Q: The target is the PpiC domain of the chaperone SurA from Saccharophagus degradans: VNQTRARHILVKTSEILNDAKAEAKLKDIRQQILDGADFAELAKTHSEDIGSRMSGGDLGWATPGTFVPAFEKTMAETKEGEISQPFKSRFGWHIMKVEE

The starting antibody Fv, numbered sequentially along each chain, is: VH: QVQLVQSGAEVKKPGASVKVSCKAFGYTFTNYLIHWVRQAPGQGLEWVGWINPDDGDTNYAQKFQGRVTMTRDTSISTAYMELSRLRSDDTAVYYCARSAPFKGRLDIWGQGTMVTVSS VL: DIQMTQSPSSVSASVGDRVTIACRASESIGSYLNWYQQRPGKAPQLLIYAASNLQSGVPSRFSGSGSGTDFTLTINSLQPEDFATYYCQQSYDESWTFGGGTKLEIK

Modelled complex:
């Protein structure tokens, strides 16, 4: 059984934080992680997914069909240990790290 | 311990409104969406929509757009569904159920609330 | 909306039997298919998610398979408590839909 564990950070869009601004915010956070910042700590600070933010963005283990299509596409395109580019869901914008 | 407890049965006349409540126990209310699903007597399940208790965002099935309003009160961990301009074919058991926001499944259901619309 | 068609609408079976219930989507939904069990007078309960994963606490005699448009729920060695109505549900798009249900009766 193929399983993937991932973390994510959510930035919601609003009247004052549009798609472009949300995406830019996540690109900055992603760059901080690439520069050595801890994904889990940045998730606790920045993620608006209150279900996972205190766990450092932990989404747990996933098999195909577990998460909405946008997440699964990103999981498939992201190598173990890497951080995705920002991507959009119904809830806003995300970045995702595939842990295994 | 995780459960959703709904308000009691309602009898309404056509044209009235009904507001059903759904109180969450045993988990962090704002971490999960609350969906509403109805079932007319002898019929199957029909999805009405969801509310995100965290920010109040909603998503309604097209059939109910304009007649349904979903709200919540996070201080008492309670979601509400109000259906207006009732008609006899709105007679159904109304269930609340939860899902994680990014997972498409309803893992915990309330006991259901019978709403009867009759003249 | 994605239409979900279940077959058969009802089935009669005996304790110990193997029963198979089909669900077809009007367009490909990948593995975004759940199964629910509803006993008479009770709320539905999640049985299978993502086409083939058993929800915690669900007996191993239940299994799900399929992807794309054609899905199957199988119950091996039917037990008395399994006589219920079963619904499939797609979670692929933002407007969720259920199948019409399959009633499993004692005979």
């Amino acid at each position: 059984v193929n399983q993937t564990r991932a973390r994510h950070i959510l930035v919601k869009t609003s009247e004052i934080l549009n798609d472009a601004k949300a995406e830019a915010k996540l690109k900055d956070i992603r760059q901080q992680i690439l520069d050595g910042a801890d994904f889990a700590e940045l998730a606790k600070t920045h993620s608006e997914d209150i279900g996972s933010r205190m766990s450092g963005g932990d989404l747990g283990w996933a098999t195909p069909g577990t998460f909405v299509p946008a997440f699964e596409k990103t999981m498939a395109e992201t190598k173990e240990g890497e951080i995705s580019q920002p991507f959009k869901s119904r809830f806003g914008w995300h970045i995702m790290k595939v842990e295994e | 311990q995780v459960q959703l407890v709904q308000s009691g049965a309602e009898v309404k006349k056509p044209g009235a409104s009904v507001k059903v409540s759904c109180k969450a126990f045993g988990y962090t209310f704002t971490n999960y969406l609350i969906h509403w699903v109805r079932q007319a007597p002898g019929q199957g399940l029909e999805w009405v929509g969801w509310i995100n208790p965290d920010d109040g965002d909603t998503n309604y099935a097209q059939k109910f757009q304009g007649r349904v309003t979903m709200t919540r009160d996070t201080s008492i961990s309670t979601a509400y569904m109000e259906l207006s301009r009732l008609r006899s074919d709105d007679t159904a058991v109304y269930y609340c159920a939860r899902s994680a926001p990014f997972k498409g499944r309803l893992d915990i259901w309330g006991q259901g609330t019978m709403v009867t619309v009759s003249s | 909306d994605i239409q979900m068609t279940q077959s058969p609408s009802s089935v009669s079976a005996s304790v110990g039997d193997r029963v198979t219930i089909a669900c077809r989507a009007s367009e490909s939904i990948g593995s975004y298919l759940n199964w629910y069990q509803q006993r008479p007078g009770k709320a539905p309960q999640l049985l299978i998610y993502a086409a083939s994963n058993l929800q915690s606490g669900v007996p191993s005699r239940f299994s799900g398979s399929g992807s794309g448009t054609d899905f199957t729920l199988t119950i091996n060695s039917l037990q008395p408590e399994d006589f219920a109505t079963y619904y499939c549900q797609q979670s692929y798009d933002e407007s969720w839909t259920f199948g019409g249900g399959t009633k499993l009766e004692i005979k």

A: All structures and outcomes here are predictions, with no measurements behind them.

Q: Light-chain A50, in CDR-L2, rests against target G65. Evaluate A50L: is the predicted binder better, worse or equivalent?

A: Far worse, so the starting design remains the current lead. No reliable bound arrangement emerges. Alanine probably fits close to the backbone of the target's glycine, where leucine has too little room.

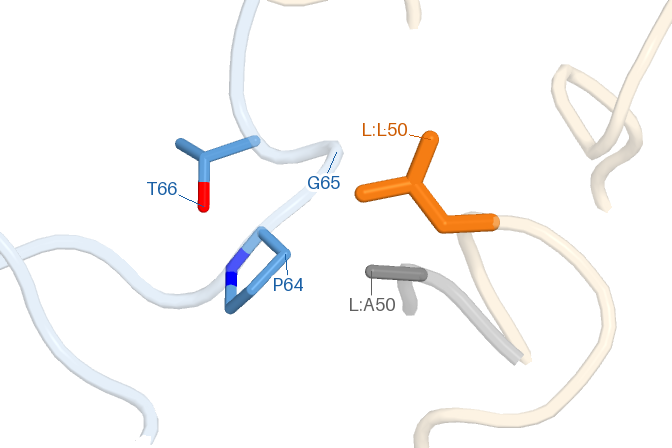
Light-chain A50L near target P64, G65 and T66, with the old side chain gray, the new one orange and target residues blue. Here and below, any dashes link polar atoms that lie close in one sampled model; the text counts only contacts that most of the models share.

Q: Light-chain Y32, in CDR-L1, lies against target G65, F67, V68, P69 and E72, hydrogen bonding to E72 and the F67 backbone. Light-chain E94, in CDR-L3, forms a salt bridge with target R90. Does Y32K with E94W reduce predicted affinity?

A: Yes, sharply, and the antibody can no longer be placed with confidence. Lysine lacks tyrosine's broad ring, and tryptophan has no charge to pair with arginine. Either swap, or both, could be responsible.

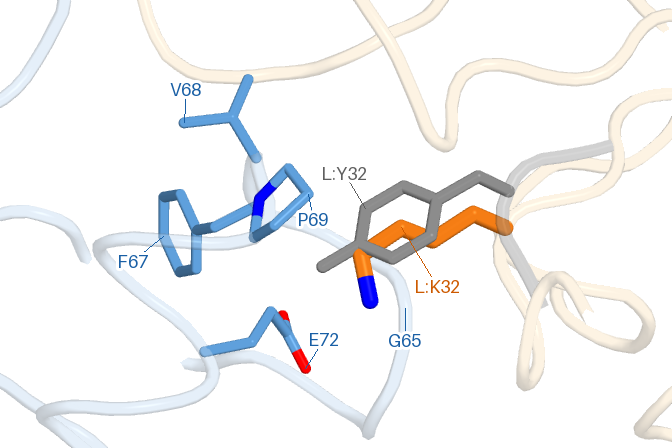
Light-chain Y32K beside target G65, F67, V68, P69 and E72.

Q: Light-chain Y49, in the framework, only grazes target T66. Can I order Y49S without worrying about losing binding?

A: Yes, binding is expected to hold steady, though a tie leaves the current lead in place. Serine makes no lasting contact, suggesting that the ring adds little. Some heavy-chain contacts also drop away, including the salt bridge from D55 to target K12.

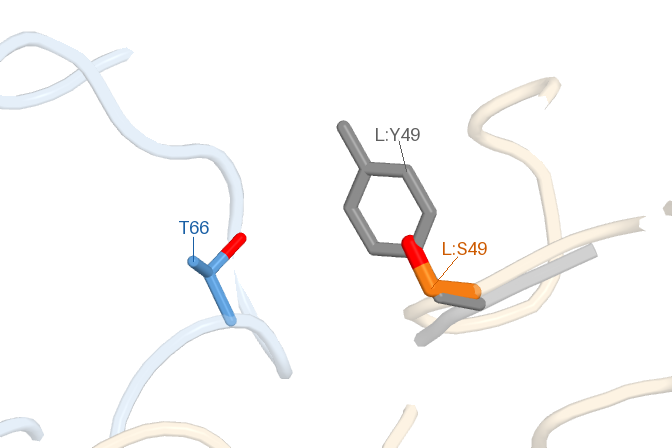
Light-chain Y49S near target T66.

Q: Heavy-chain N52, in CDR-H2, brushes target K12 and F91. True or false: N52D would outperform the current lead in predicted binding.

A: False, it would underperform, and its position on the target is uncertain. An acid near a lysine looks attractive, but heavy-chain D54, D55 and D57 already share this loop, so another negative charge may be hard to accommodate.

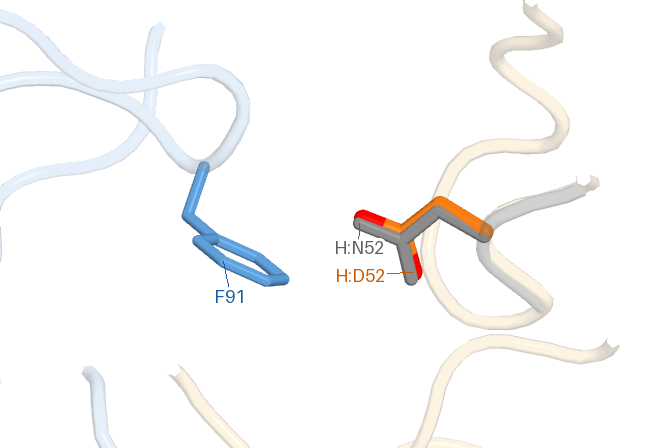
Heavy-chain N52D near target F91, with the old binder laid onto the new pose.

Q: Light-chain N53, in CDR-L2, hydrogen bonds to target T63. Is N53T modelled as better, worse or equivalent?

A: Equivalent, and it is not kept. The shorter threonine only skims target T63, so that hydrogen bond seems dispensable. Elsewhere, heavy-chain N59 gains contact with target R90 while light-chain E94 sits less snugly against it.

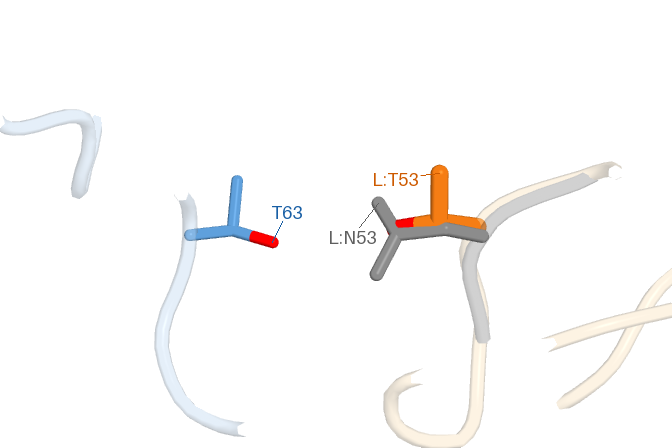
Light-chain N53T beside target T63.

Q: Heavy-chain P101, in CDR-H3, just reaches target F91. Does P101W reduce computed affinity?

A: No, it stays about the same, as does the choice of lead. Tryptophan spreads across target F71, S89, F91 and H94, and new hydrogen bonds appear nearby. However, heavy-chain D54 loses its salt bridge to target K12, and heavy-chain W50 leaves target F91. The large ring may cost as much as it adds.

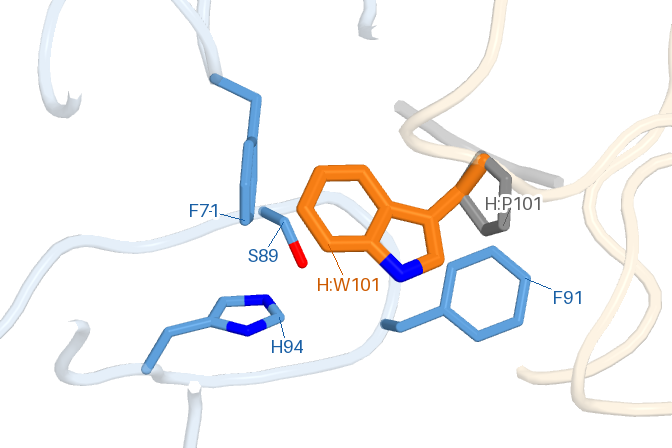
Heavy-chain P101W among target F71, S89, F91 and H94, with the old binder laid onto the new pose.

Q: Heavy-chain F102, in CDR-H3, nestles among target H8, D49, F71, F91 and H94, with a backbone hydrogen bond to target V68. Can I order F102Y, together with heavy-chain N52D near target K12 and F91, without losing binding?

A: No, predicted binding drops steeply, with no convincing complex. The fall exceeds that of N52D alone, suggesting that tyrosine adds harm, perhaps because the pocket cannot accommodate its hydroxyl.

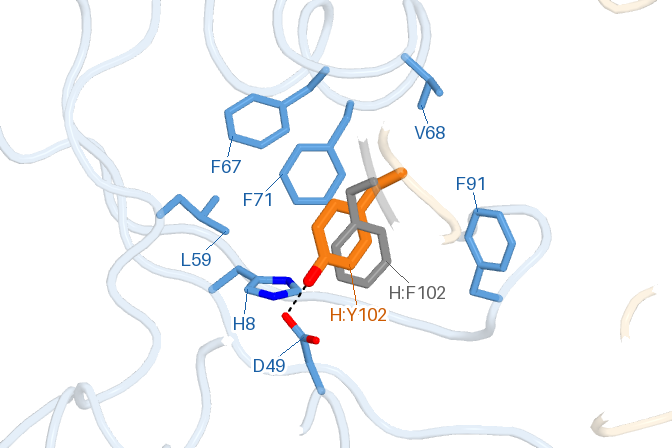
Heavy-chain F102Y among target H8, D49, L59, F67, V68, F71 and F91.

Q: True or false: heavy-chain F102Q alone, in that same pocket, would beat the current lead in modelled binding.

A: False, it would fall far short, and no dependable binding mode appears. A flexible, polar glutamine probably cannot replace a flat, nonpolar ring in such aromatic surroundings.

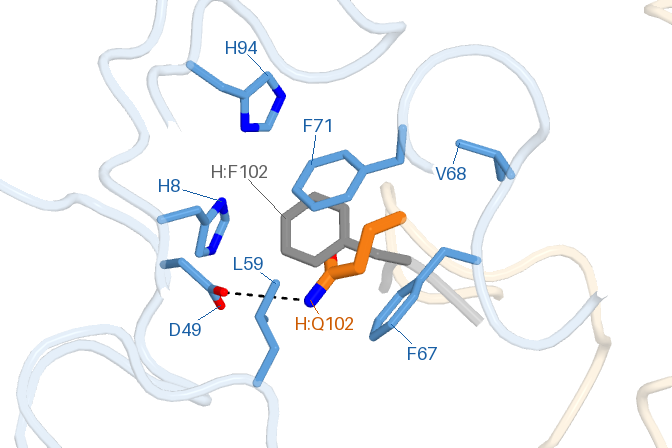
Heavy-chain F102Q among target H8, D49, L59, F67, V68, F71 and H94.

Q: Heavy-chain G104, also in CDR-H3, makes faint contact with target T66. Evaluate G104V: better, worse or equivalent?

A: A far better predicted binder, and it becomes the current lead. Valine forms a backbone-to-backbone hydrogen bond with target T66 and leans on target V68, which light-chain Y32 gives up. Light-chain S31 also meets target P64. Valine likely steadies the flexible loop while covering nonpolar surface.

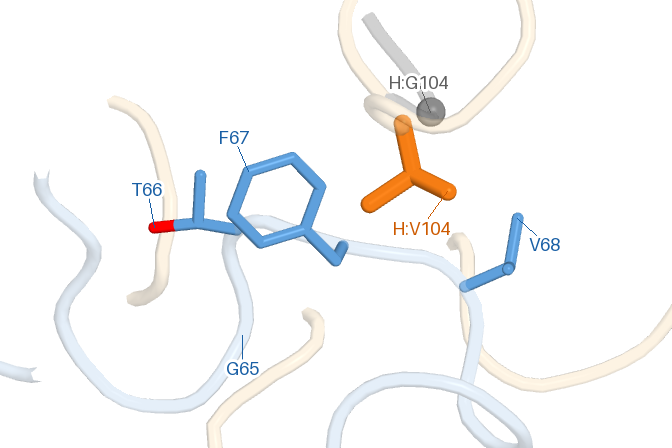
Heavy-chain G104V beside target G65, T66, F67 and V68.

Q: Heavy-chain D54, in CDR-H2, forms a salt bridge with target K12 and touches target I50. Does D54L reduce predicted affinity?

A: Yes, it does, so aspartate stays. Leucine lies against target K12 but cannot pair with its charge, and heavy-chain D55 loses its bridge too. New hydrogen bonds from heavy-chain N31 and N52 apparently fail to compensate.

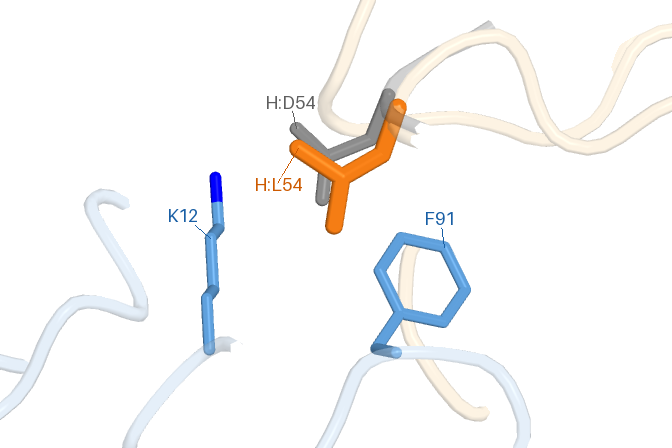
Heavy-chain D54L with target K12 and F91, the old binder laid onto the new pose.

Q: In the current lead, heavy-chain P101 has no consistent target contact. Can I order P101V without worrying about binding?

A: Yes, binding is expected to improve, and the swap joins G104V in the current lead. Valine settles against target F91, and only the contact between heavy-chain N31 and target G51 is lost. It may add nonpolar contact with less disturbance than tryptophan, although that earlier round lacked G104V.

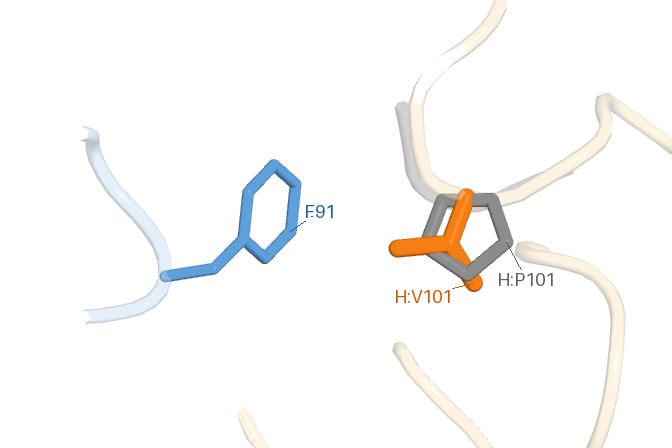
Heavy-chain P101V beside target F91.

Q: Light-chain S91, in CDR-L3, has no stable hold on the target. True or false: S91T would outperform the current lead.

A: False, the two are predicted to tie, so serine stays. Threonine merely brushes target P69, probably too lightly to matter, while heavy-chain N31 regains target G51.

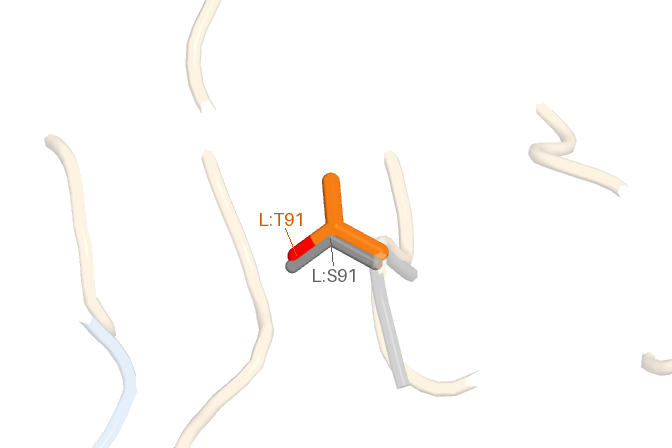
Light-chain S91T, with no target residue close enough to draw.

Q: Heavy-chain N31, in CDR-H1, grazes target I50 and G51, while light-chain S95, in CDR-L3, makes no regular contact. Is heavy-chain N31Y with light-chain S95E better, worse or equivalent?

A: Slightly better by prediction, and both enter the current lead. Tyrosine covers target I50 and G51, while glutamate finds no steady partner. Heavy-chain F102 gains packing against target V68, and heavy-chain L33 loses target F91. The added ring is a plausible contributor, but this round cannot separate the swaps.

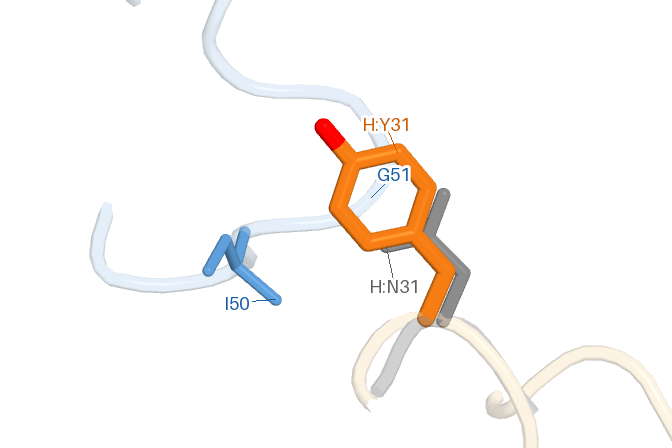
Heavy-chain N31Y beside target I50 and G51.

Q: Heavy-chain R105, in CDR-H3, skims target T66, and light-chain S91 now just reaches target P69. Does heavy-chain R105H with light-chain S91T reduce modelled affinity?

A: No, it is about unchanged, and neither is kept. Both contacts remain faint, which may explain the tie, though heavy-chain F102 loses its packing against target V68.

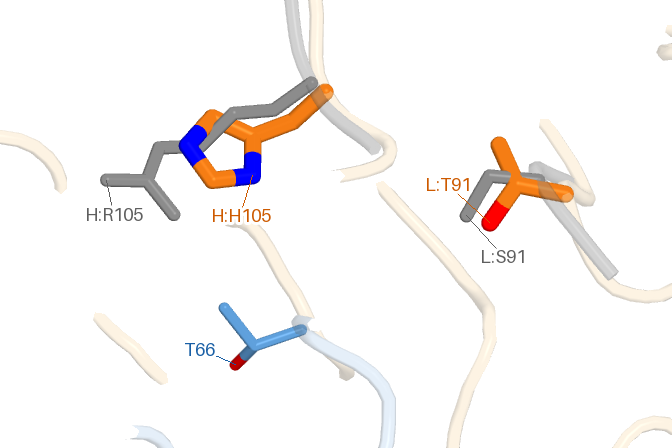
Heavy-chain R105H and light-chain S91T, shown with target T66.

Q: Heavy-chain T58, in CDR-H2, hydrogen bonds through its backbone to target R90. Can I order T58N, plus light-chain S91V at the edge of target P69, without losing binding?

A: Yes, predicted binding holds steady, and the current lead stands. Asparagine only grazes target R90, as valine does target P69. Light-chain E94 gains packing while heavy-chain N59, F102 and V104 each lose some. The contacts do not clearly explain the tie.

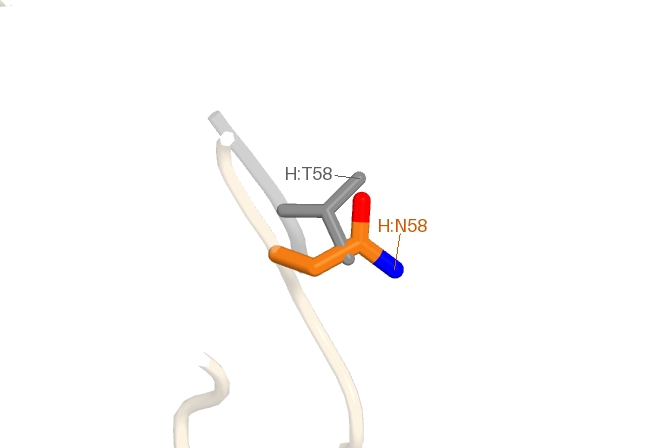
Heavy-chain T58N, with no target residue close enough to draw.

Q: Which design comes out best overall?

A: The one carrying heavy-chain N31Y, P101V and G104V with light-chain S95E. It is predicted to bind far better than the start, with a confidently modelled interface. Its sequence is: VH: QVQLVQSGAEVKKPGASVKVSCKAFGYTFTYYLIHWVRQAPGQGLEWVGWINPDDGDTNYAQKFQGRVTMTRDTSISTAYMELSRLRSDDTAVYYCARSAVFKVRLDIWGQGTMVTVSS VL: DIQMTQSPSSVSASVGDRVTIACRASESIGSYLNWYQQRPGKAPQLLIYAASNLQSGVPSRFSGSGSGTDFTLTINSLQPEDFATYYCQQSYDEEWTFGGGTKLEIK

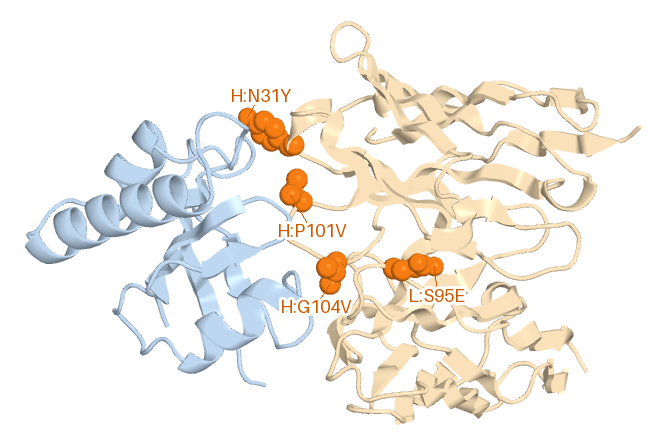
The whole final complex, with the target pale blue, the binder pale orange and the side chains that differ from the start as orange spheres.

Q: What does this target want from a binder?

A: The predictions favor a nonpolar core in CDR-H3. Heavy-chain F102 fills the pocket lined by target H8, L59, F71, F91 and H94, flanked by compact valines: heavy-chain V101 on target F91 and, as the largest gain, heavy-chain V104 along target T66 to V68.

Around that core, they favor acids facing the target's basic residues, with heavy-chain D54 and D55 at target K12, and heavy-chain D57, alongside the W50 ring, at target R90. A small light-chain A50 suits target G65. Tyrosines appear to suit light-chain 32, by target P69 and E72, and heavy-chain 31, over target I50, though both were changed only in pairs.

They offer little reward for the swaps tried at light-chain 49, 53 and 91 or heavy-chain 58 and 105. They argue against bulk at light-chain 50, an extra acid at heavy-chain 52, a nonpolar replacement at heavy-chain 54, and polar groups at heavy-chain 102.